User: The target is the bacterial "Protein required for attachment to host cells".

Target sequence: MNKRYIVTANAARARIFAHQAGVVREVETLVHPEGRLHTGDLRTGGKGEADDSATHSPRQSGNDDATMEKHAAFFAKEVADYMRQARTQGKADEFIIAAAPHFLGLLRQKLDKPTQECVIHTLDKDLSGASEEDLAEKFRPPLG

Starting minibinder: GKTPEQKRLEAEFLRVFAQVMKTLEKVRVASGDENPLVEYPDGKILDLNSIILIFYLEIQDADTAEEKRKVVRELKRFRDALRREYRRRAQ

Structure prediction before any mutation:
């Protein structure tokens, strides 16, 4: 009986589900600190004037984009390390990954070859917001 | 809604899938295994139930006619590979 994990991920969080006999059960949540603080732009009270200084023009600065890319790559490594450990500890024999294309690409770069070979399917969709019920229905195998 | 072409491709998927299921049953009988290992089109060796799940996910997630055509092509390639595997086991 093969143990399968479903990994749903984006740059902010990954949710890991055990999938066995058509049942989906969340077993782990990994969160990137910046993902939890995405509402850091929620500094309130005169935000326009207080926040419209040169710091709000950072979209013109390549450093902020490079920093976010470094954080996404770092988080992808954390997810890949979790998957490798789950494989080596015998908690998972197979993986299905659901992530938007950019993060999926980062994750594939961080997976070691043995773990990458355990990935049986990928979905180019960010399902990290889906309920266990929705995932159970989506991953329900057809019965013969 | 789905276009007429998308509906036709889904019907084609089901028809080819039935051909695959017939051949898989022969492989199950020949191997004596309800969930035998078989070769998936990309060269991976997977159990039958995982392969069925993967094709189900692929057609479910194919949003355009072109994506559906790709899934049907992959299924036909798998059907042909499975027929070769059956002939190999049957000698």
């Amino acid at each position: 009986m093969n143990k399968r994990y479903i990994v749903t991920a984006n740059a902010a969080r990954a949710r890991i589900f055990a999938h066995q006999a058509g049942v989906v059960r969340e077993v782990e949540t990994l969160v990137h600190p910046e993902g939890r603080l995405h509402t850091g732009d929620l500094r309130t009270g005169g935000k326009g004037e207080a926040d419209d200084s040169a710091t709000h023009s950072p979209r013109q600065s390549g450093n902020d984009d490079a920093t976010m890319e470094k954080h996404a790559a770092f988080f992808a490594k954390e997810v890949a390390d979790y998957m490798r450990q789950a494989r080596t500890q015998g908690k998972a024999d197979e993986f299905i990954i659901a992530a938007a294309p950019h993060f999926l690409g980062l994750l594939r770069q961080k997976l070691d070859k043995p773990t990458q070979e355990c990935v049986i399917h990928t979905l180019d969709k960010d399902l990290s917001g889906a309920s266990e019920e929705d995932l159970a229905e989506k991953f329900r195998p057809p019965l013969g | 809604g789905k276009t007429p072409e998308q509906k036709r491709l889904e019907a084609e998927f089901l028809r080819v899938f039935a051909q695959v299921m017939k051949t898989l049953e022969k492989v199950r009988v020949a191997s004596g295994d309800e969930n035998p290992l078989v070769e998936y089109p990309d060269g991976k060796i997977l159990d039958l139930n995982s392969i069925i799940l993967i094709f189900y996910l692929e057609i479910q997630d194919a949003d355009t006619a072109e994506e559906k055509r790709k899934v049907v092509r992959e299924l036909k390639r798998f059907r042909d590979a499975l027929r070769r595997e059956y002939r190999r086991r049957a000698q």

Expert: All structures and binding effects here are computational predictions, not experimental measurements.

User: How do I to K at position 54, L to W at 57 and E to N at 58 affect the starting binder?

Expert: This design probably underperforms it by far. In the binder's second helix, I54, L57 and E58 originally surround target H121, with L57 also reaching target K138 and F139. The variant cannot be placed reliably, perhaps because charge and bulk disrupt this largely nonpolar packing.

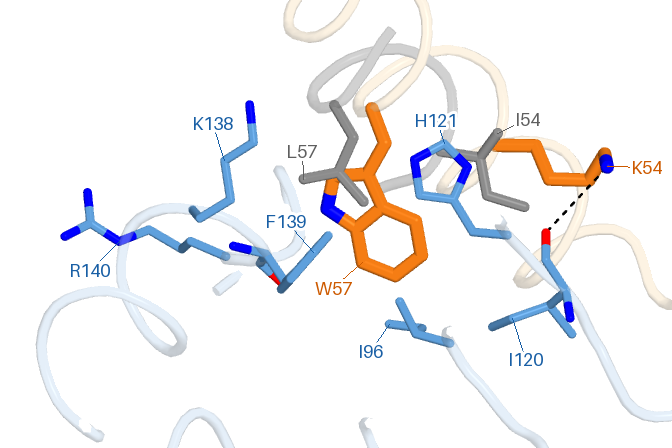
L to W at position 57 and I to K at 54 near target I120, H121 and F139, with old side chains gray, new ones orange and target residues blue. Only one of the repeated predictions is pictured each time, with dashes for its possible hydrogen bonds; some don't hold up in repeat predictions, and the text doesn't count them.

User: With M to N at position 21, does the binder hold on as well?

Expert: Yes, and far better in the prediction, making this the best design so far. M21, in the first helix, has no stable target contact. The N21 amide hydrogen-bonds to the backbone of target P142 and rests against target G144, plausibly anchoring the tail. Binder F17, I52 and L53 also gain contact with target P141.

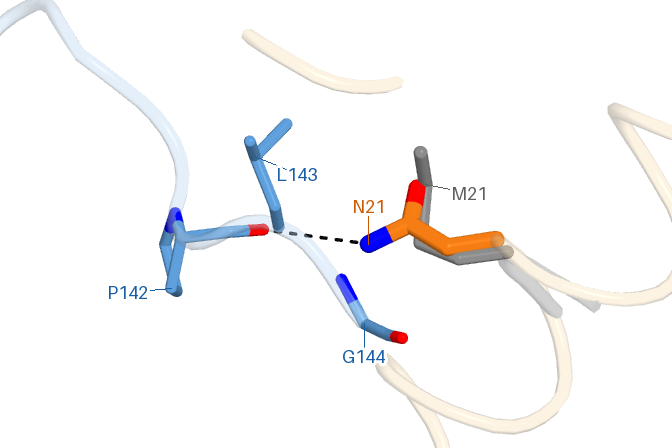
M to N at position 21 near target P142 and G144, with the old binder overlaid on the new pose.

User: Do E to M at position 58 and Q to D at 60 undermine the best design so far?

Expert: Yes, they undermine predicted binding. M58 only grazes target H121, where E58 packs. D60 trades glutamine's hydrogen bond to the backbone of target K138 for a salt bridge, and binder F17 and I52 leave target P141. Either mutation could be responsible.

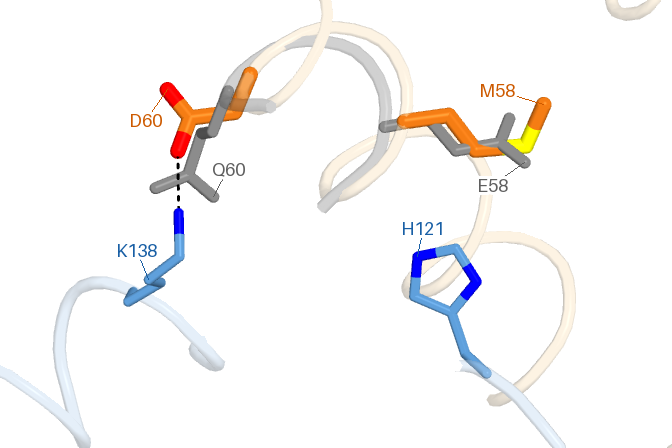
Q to D at position 60 and E to M at 58 near target H121 and K138.

User: Does Q to Y at position 60 raise, lower or preserve binding?

Expert: It sharply lowers predicted binding. Q60 bonds to the backbone of target K138, whereas the tyrosine variant has no dependable pose. A rigid ring probably cannot reproduce the flexible amide's geometry.

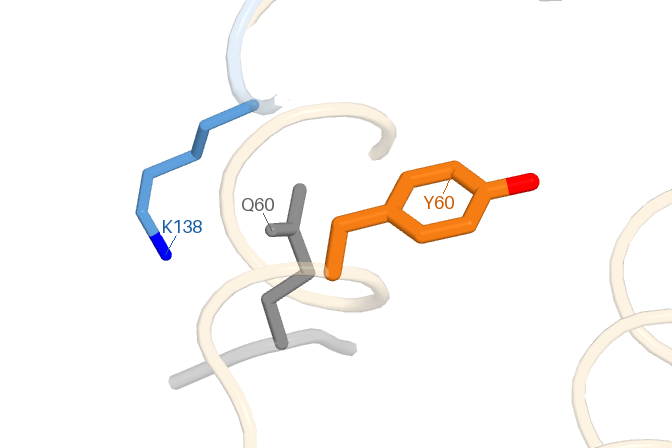
Q to Y at position 60 near target K138.

User: What's the verdict on E to K at position 5, R to A at 8 and I to P at 51?

Expert: Unfavourable, with much weaker predicted binding. None of these positions steadily touches the target before or after, but binder L46 loses target I120. Proline may distort the second helix, though its effect is not isolated.

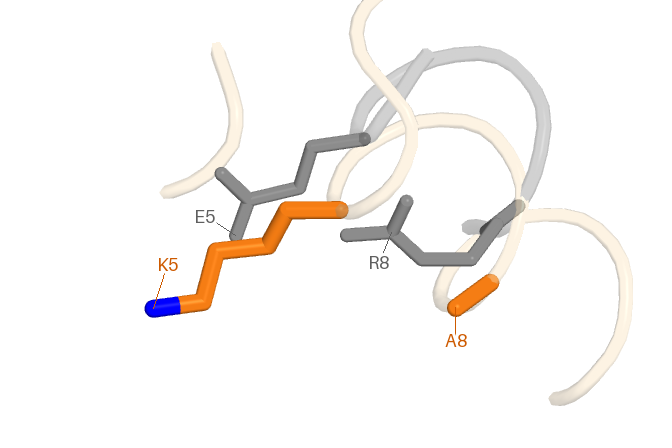
E to K at position 5 and R to A at 8, with no target residue close enough to draw.

User: How does D to L at position 61 compare with the best design so far?

Expert: It probably underperforms by a wide margin. Late in the second helix, a salt bridge to target K125 gives way to packing against target L123 and L127. Binder F17 loses target P141 and binder L57 loses target H121, suggesting that the new hydrophobic contacts pull the binder out of position.

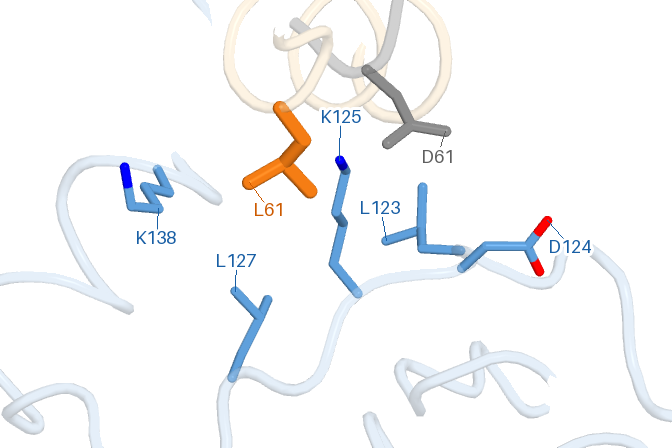
D to L at position 61 near target L123, K125 and L127.

User: With Q to E at position 60, does the binder hold on as well?

Expert: No, it is predicted to hold on far less well, with no reliable placement. Glutamate is similar in size but cannot donate a hydrogen bond, which may be what the backbone of target K138 needs from Q60.

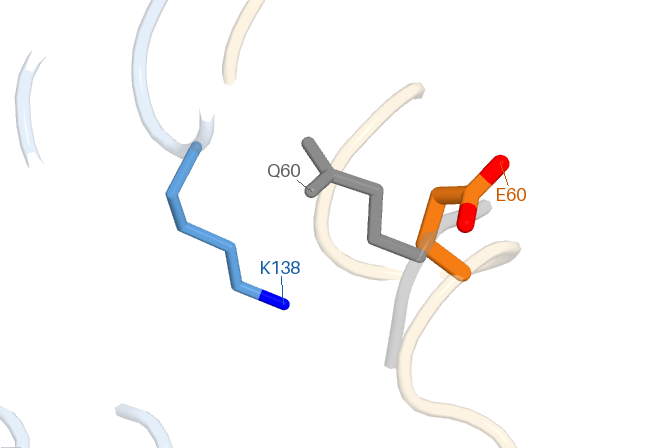
Q to E at position 60 near target K138.

User: Does S to Q at position 50 undermine the interface?

Expert: Yes, severely, according to the prediction. S50, in the second helix, hydrogen-bonds to target R4 and E94. The glutamine variant's pose is uncertain, and its side chain may be too long for this spot.

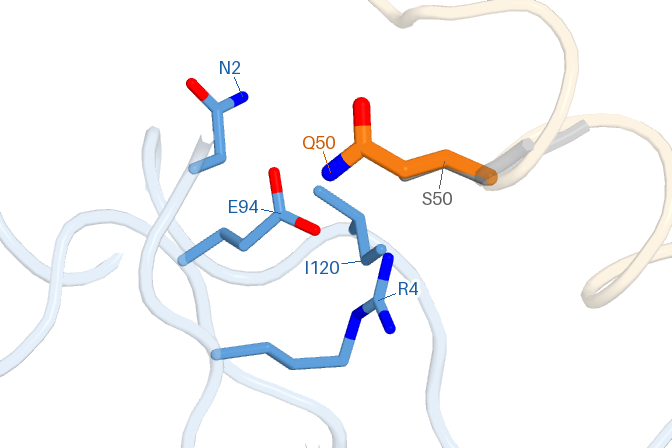
S to Q at position 50 near target R4 and E94, with the variant overlaid on the earlier pose.

User: Does Y to W at position 56 raise, lower or preserve binding?

Expert: It raises predicted binding and is carried forward. Y56, in the second helix, lies against target K138 and R140 through P142. W56 keeps the packing along R140 to P142 and adds hydrogen bonds to the target backbone at K138 and R140. Its broad ring and NH donor seem well suited to this stretch.

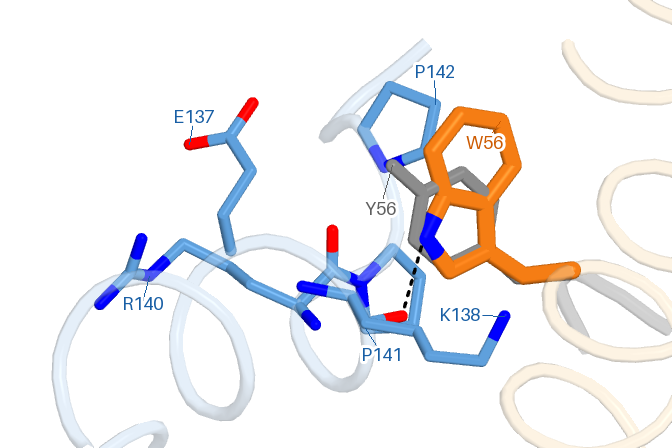
Y to W at position 56 near target K138, R140, P141 and P142.

User: What's the verdict on K to R at position 44 with E to R at 58?

Expert: Favourable: predicted binding improves, and both are kept. On the binder's second strand, K44 only brushes target V119 and I120, while R44 hydrogen-bonds to the I120 backbone. R58 touches target H121 less than E58 does. The new bond may explain the gain, but neither mutation is assessed alone.

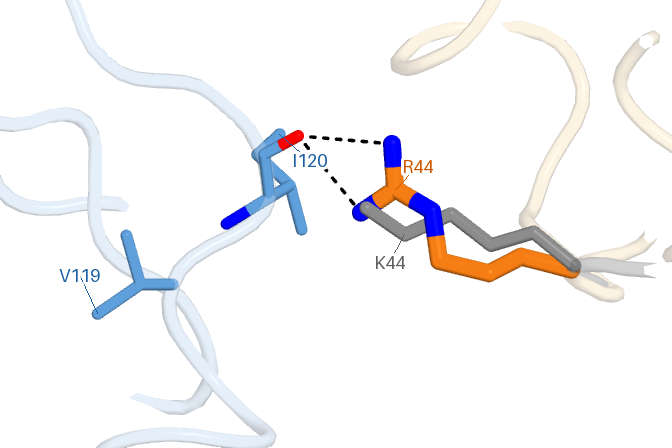
K to R at position 44 near target V119 and I120.

User: How does D to E at position 61 compare with the best design so far?

Expert: It probably matches it, so D61 stays. Salt bridges to target K125 and K138 give way to packing against target L123. Those bridges thus seem dispensable, although leucine's result suggests that a polar or acidic residue matters here.

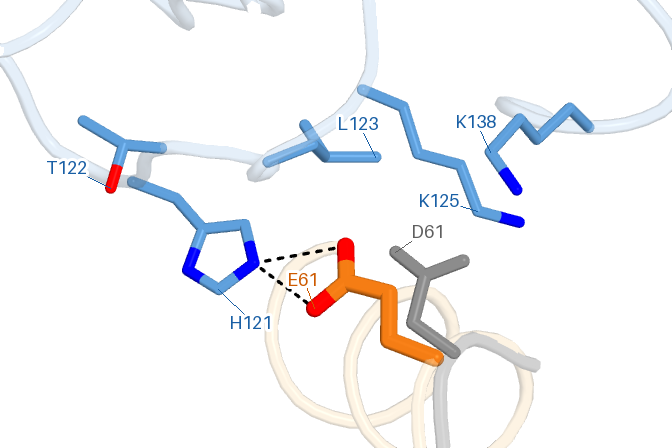
D to E at position 61 near target L123, K125 and K138.

User: With F to L at position 17, does the binder hold on as well?

Expert: Yes, about as well in the prediction, and F17 stays. From the first helix, F17 covers target P141 and P142. L17 reaches only P142, but binder L14 joins it there, perhaps compensating.

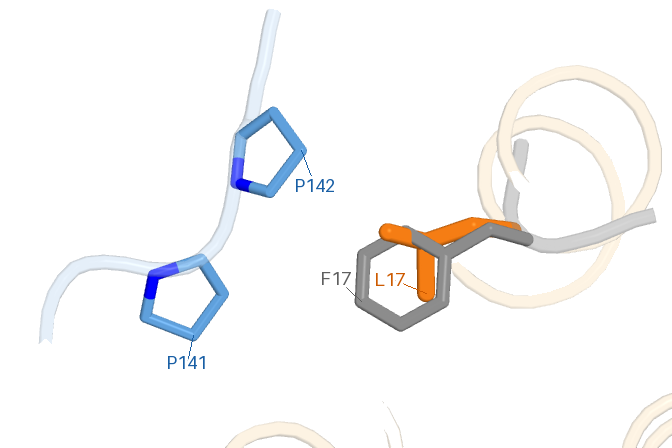
F to L at position 17 near target P141 and P142.

User: Do I to W at position 52, W to Y at 56 and Q to W at 60 undermine the interface?

Expert: Yes, predicted binding falls steeply, and no trustworthy pose emerges. The mutations replace I52, which sits against target P141, and both residues that bond to the backbone of target K138. Crowding and lost hydrogen bonds may each contribute.

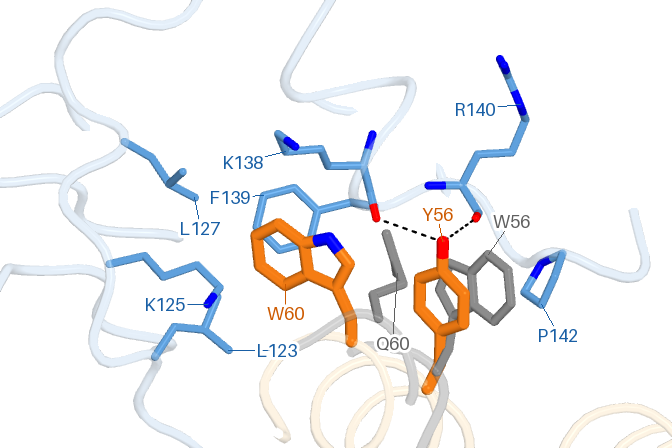
W to Y at position 56 and Q to W at 60 near target K138, R140 and P142.

User: Does A to T at position 18 raise, lower or preserve binding?

Expert: It roughly preserves predicted binding, and A18 stays. Either residue meets target G144 from the first helix, and threonine's hydroxyl adds no evident interaction.

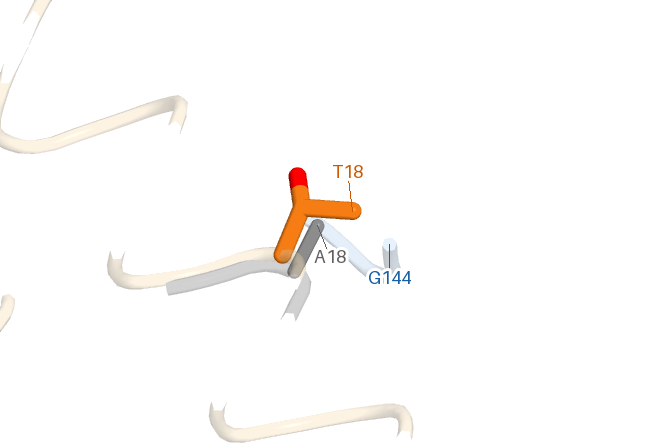
A to T at position 18 near target G144.

User: What's the verdict on S to W at position 50?

Expert: Unfavourable, with far weaker predicted binding. W50 lies against target R4, E94, I96 and I120 and still bonds to E94, but loses serine's hydrogen bond to R4. Binder L53 and I54 lose target R4 and I120, respectively. As with glutamine, size is the likely problem.

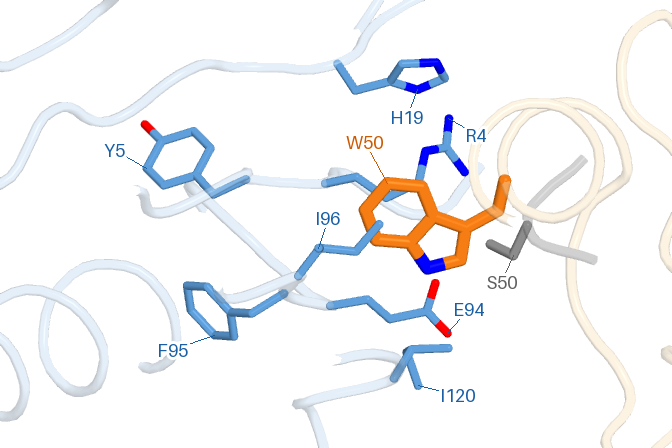
S to W at position 50 near target R4, E94, I96 and I120.

User: How does L to M at position 46 compare with the best design so far?

Expert: It probably matches it, so L46 stays. Methionine reaches from the second strand to pack against target I120, which leucine only skims. A salt bridge to target K125 also shifts from binder D61 to D63, with no clear net benefit.

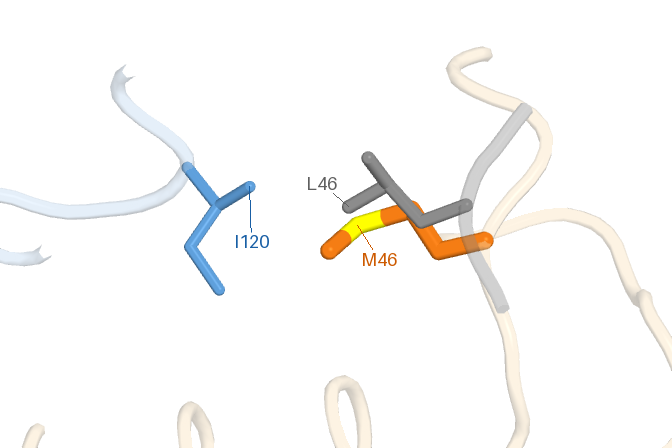
L to M at position 46 near target I120.

User: With L to A at position 24, D to P at 47 and D to E at 61, does the binder hold on as well?

Expert: Yes, and even better in the prediction, so all three are kept. Position 24 has no stable target contact either way. In the second strand, P47 gives up a hydrogen bond to target N2 but removes a negative charge beside target E94. E61 again trades salt bridges for contact with target L123. Since that mutation is neutral alone, reduced repulsion at 47 is a plausible cause, though A24 may contribute.

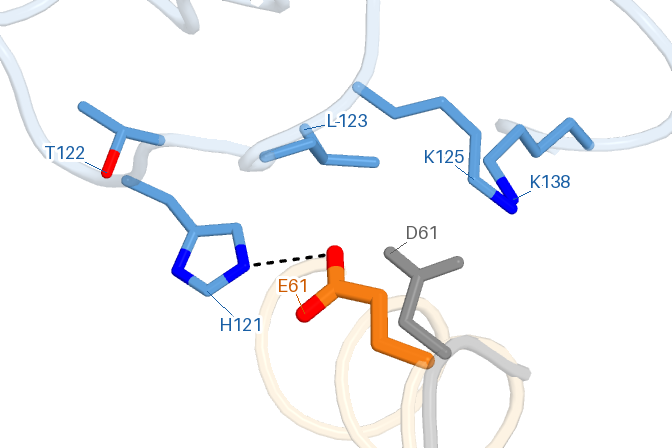
D to E at position 61 near target L123, K125 and K138.

User: Which design is best overall?

Expert: This last one, with a confidently modelled interface and far better predicted binding than the start. It carries N21, A24, R44, P47, W56, R58 and E61.

Final sequence: GKTPEQKRLEAEFLRVFAQVNKTAEKVRVASGDENPLVEYPDGRILPLNSIILIFWLRIQEADTAEEKRKVVRELKRFRDALRREYRRRAQ

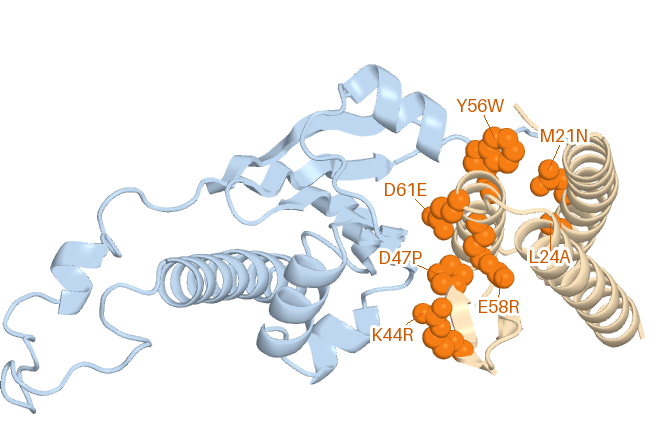
The final complex, with the target pale blue, the binder pale orange and side chains that differ from the start as orange spheres.

User: What does this target want from a binder?

Expert: The predictions favour a hydrophobic helix face, with binder I52, L53, I54 and L57 covering target I96, I120, H121, F139 and P141. Around it, they favour hydrogen-bond donors that reach the target's backbone: binder N21 to P142, W56 to K138 and R140, Q60 to K138 and probably R44 to I120.

Binder position 50 does best with small, polar serine beside target R4 and E94. Position 17 accepts either F or L against the target's tail, and 61 accepts either acidic residue.

The predictions disfavour larger residues at 50, acidic or aromatic replacements for Q60, and leucine at 61. Less certainly, because the evidence comes from combined mutations, they argue against proline within the second helix, charge or extra bulk at 54 and 57, and a negative charge beside target E94.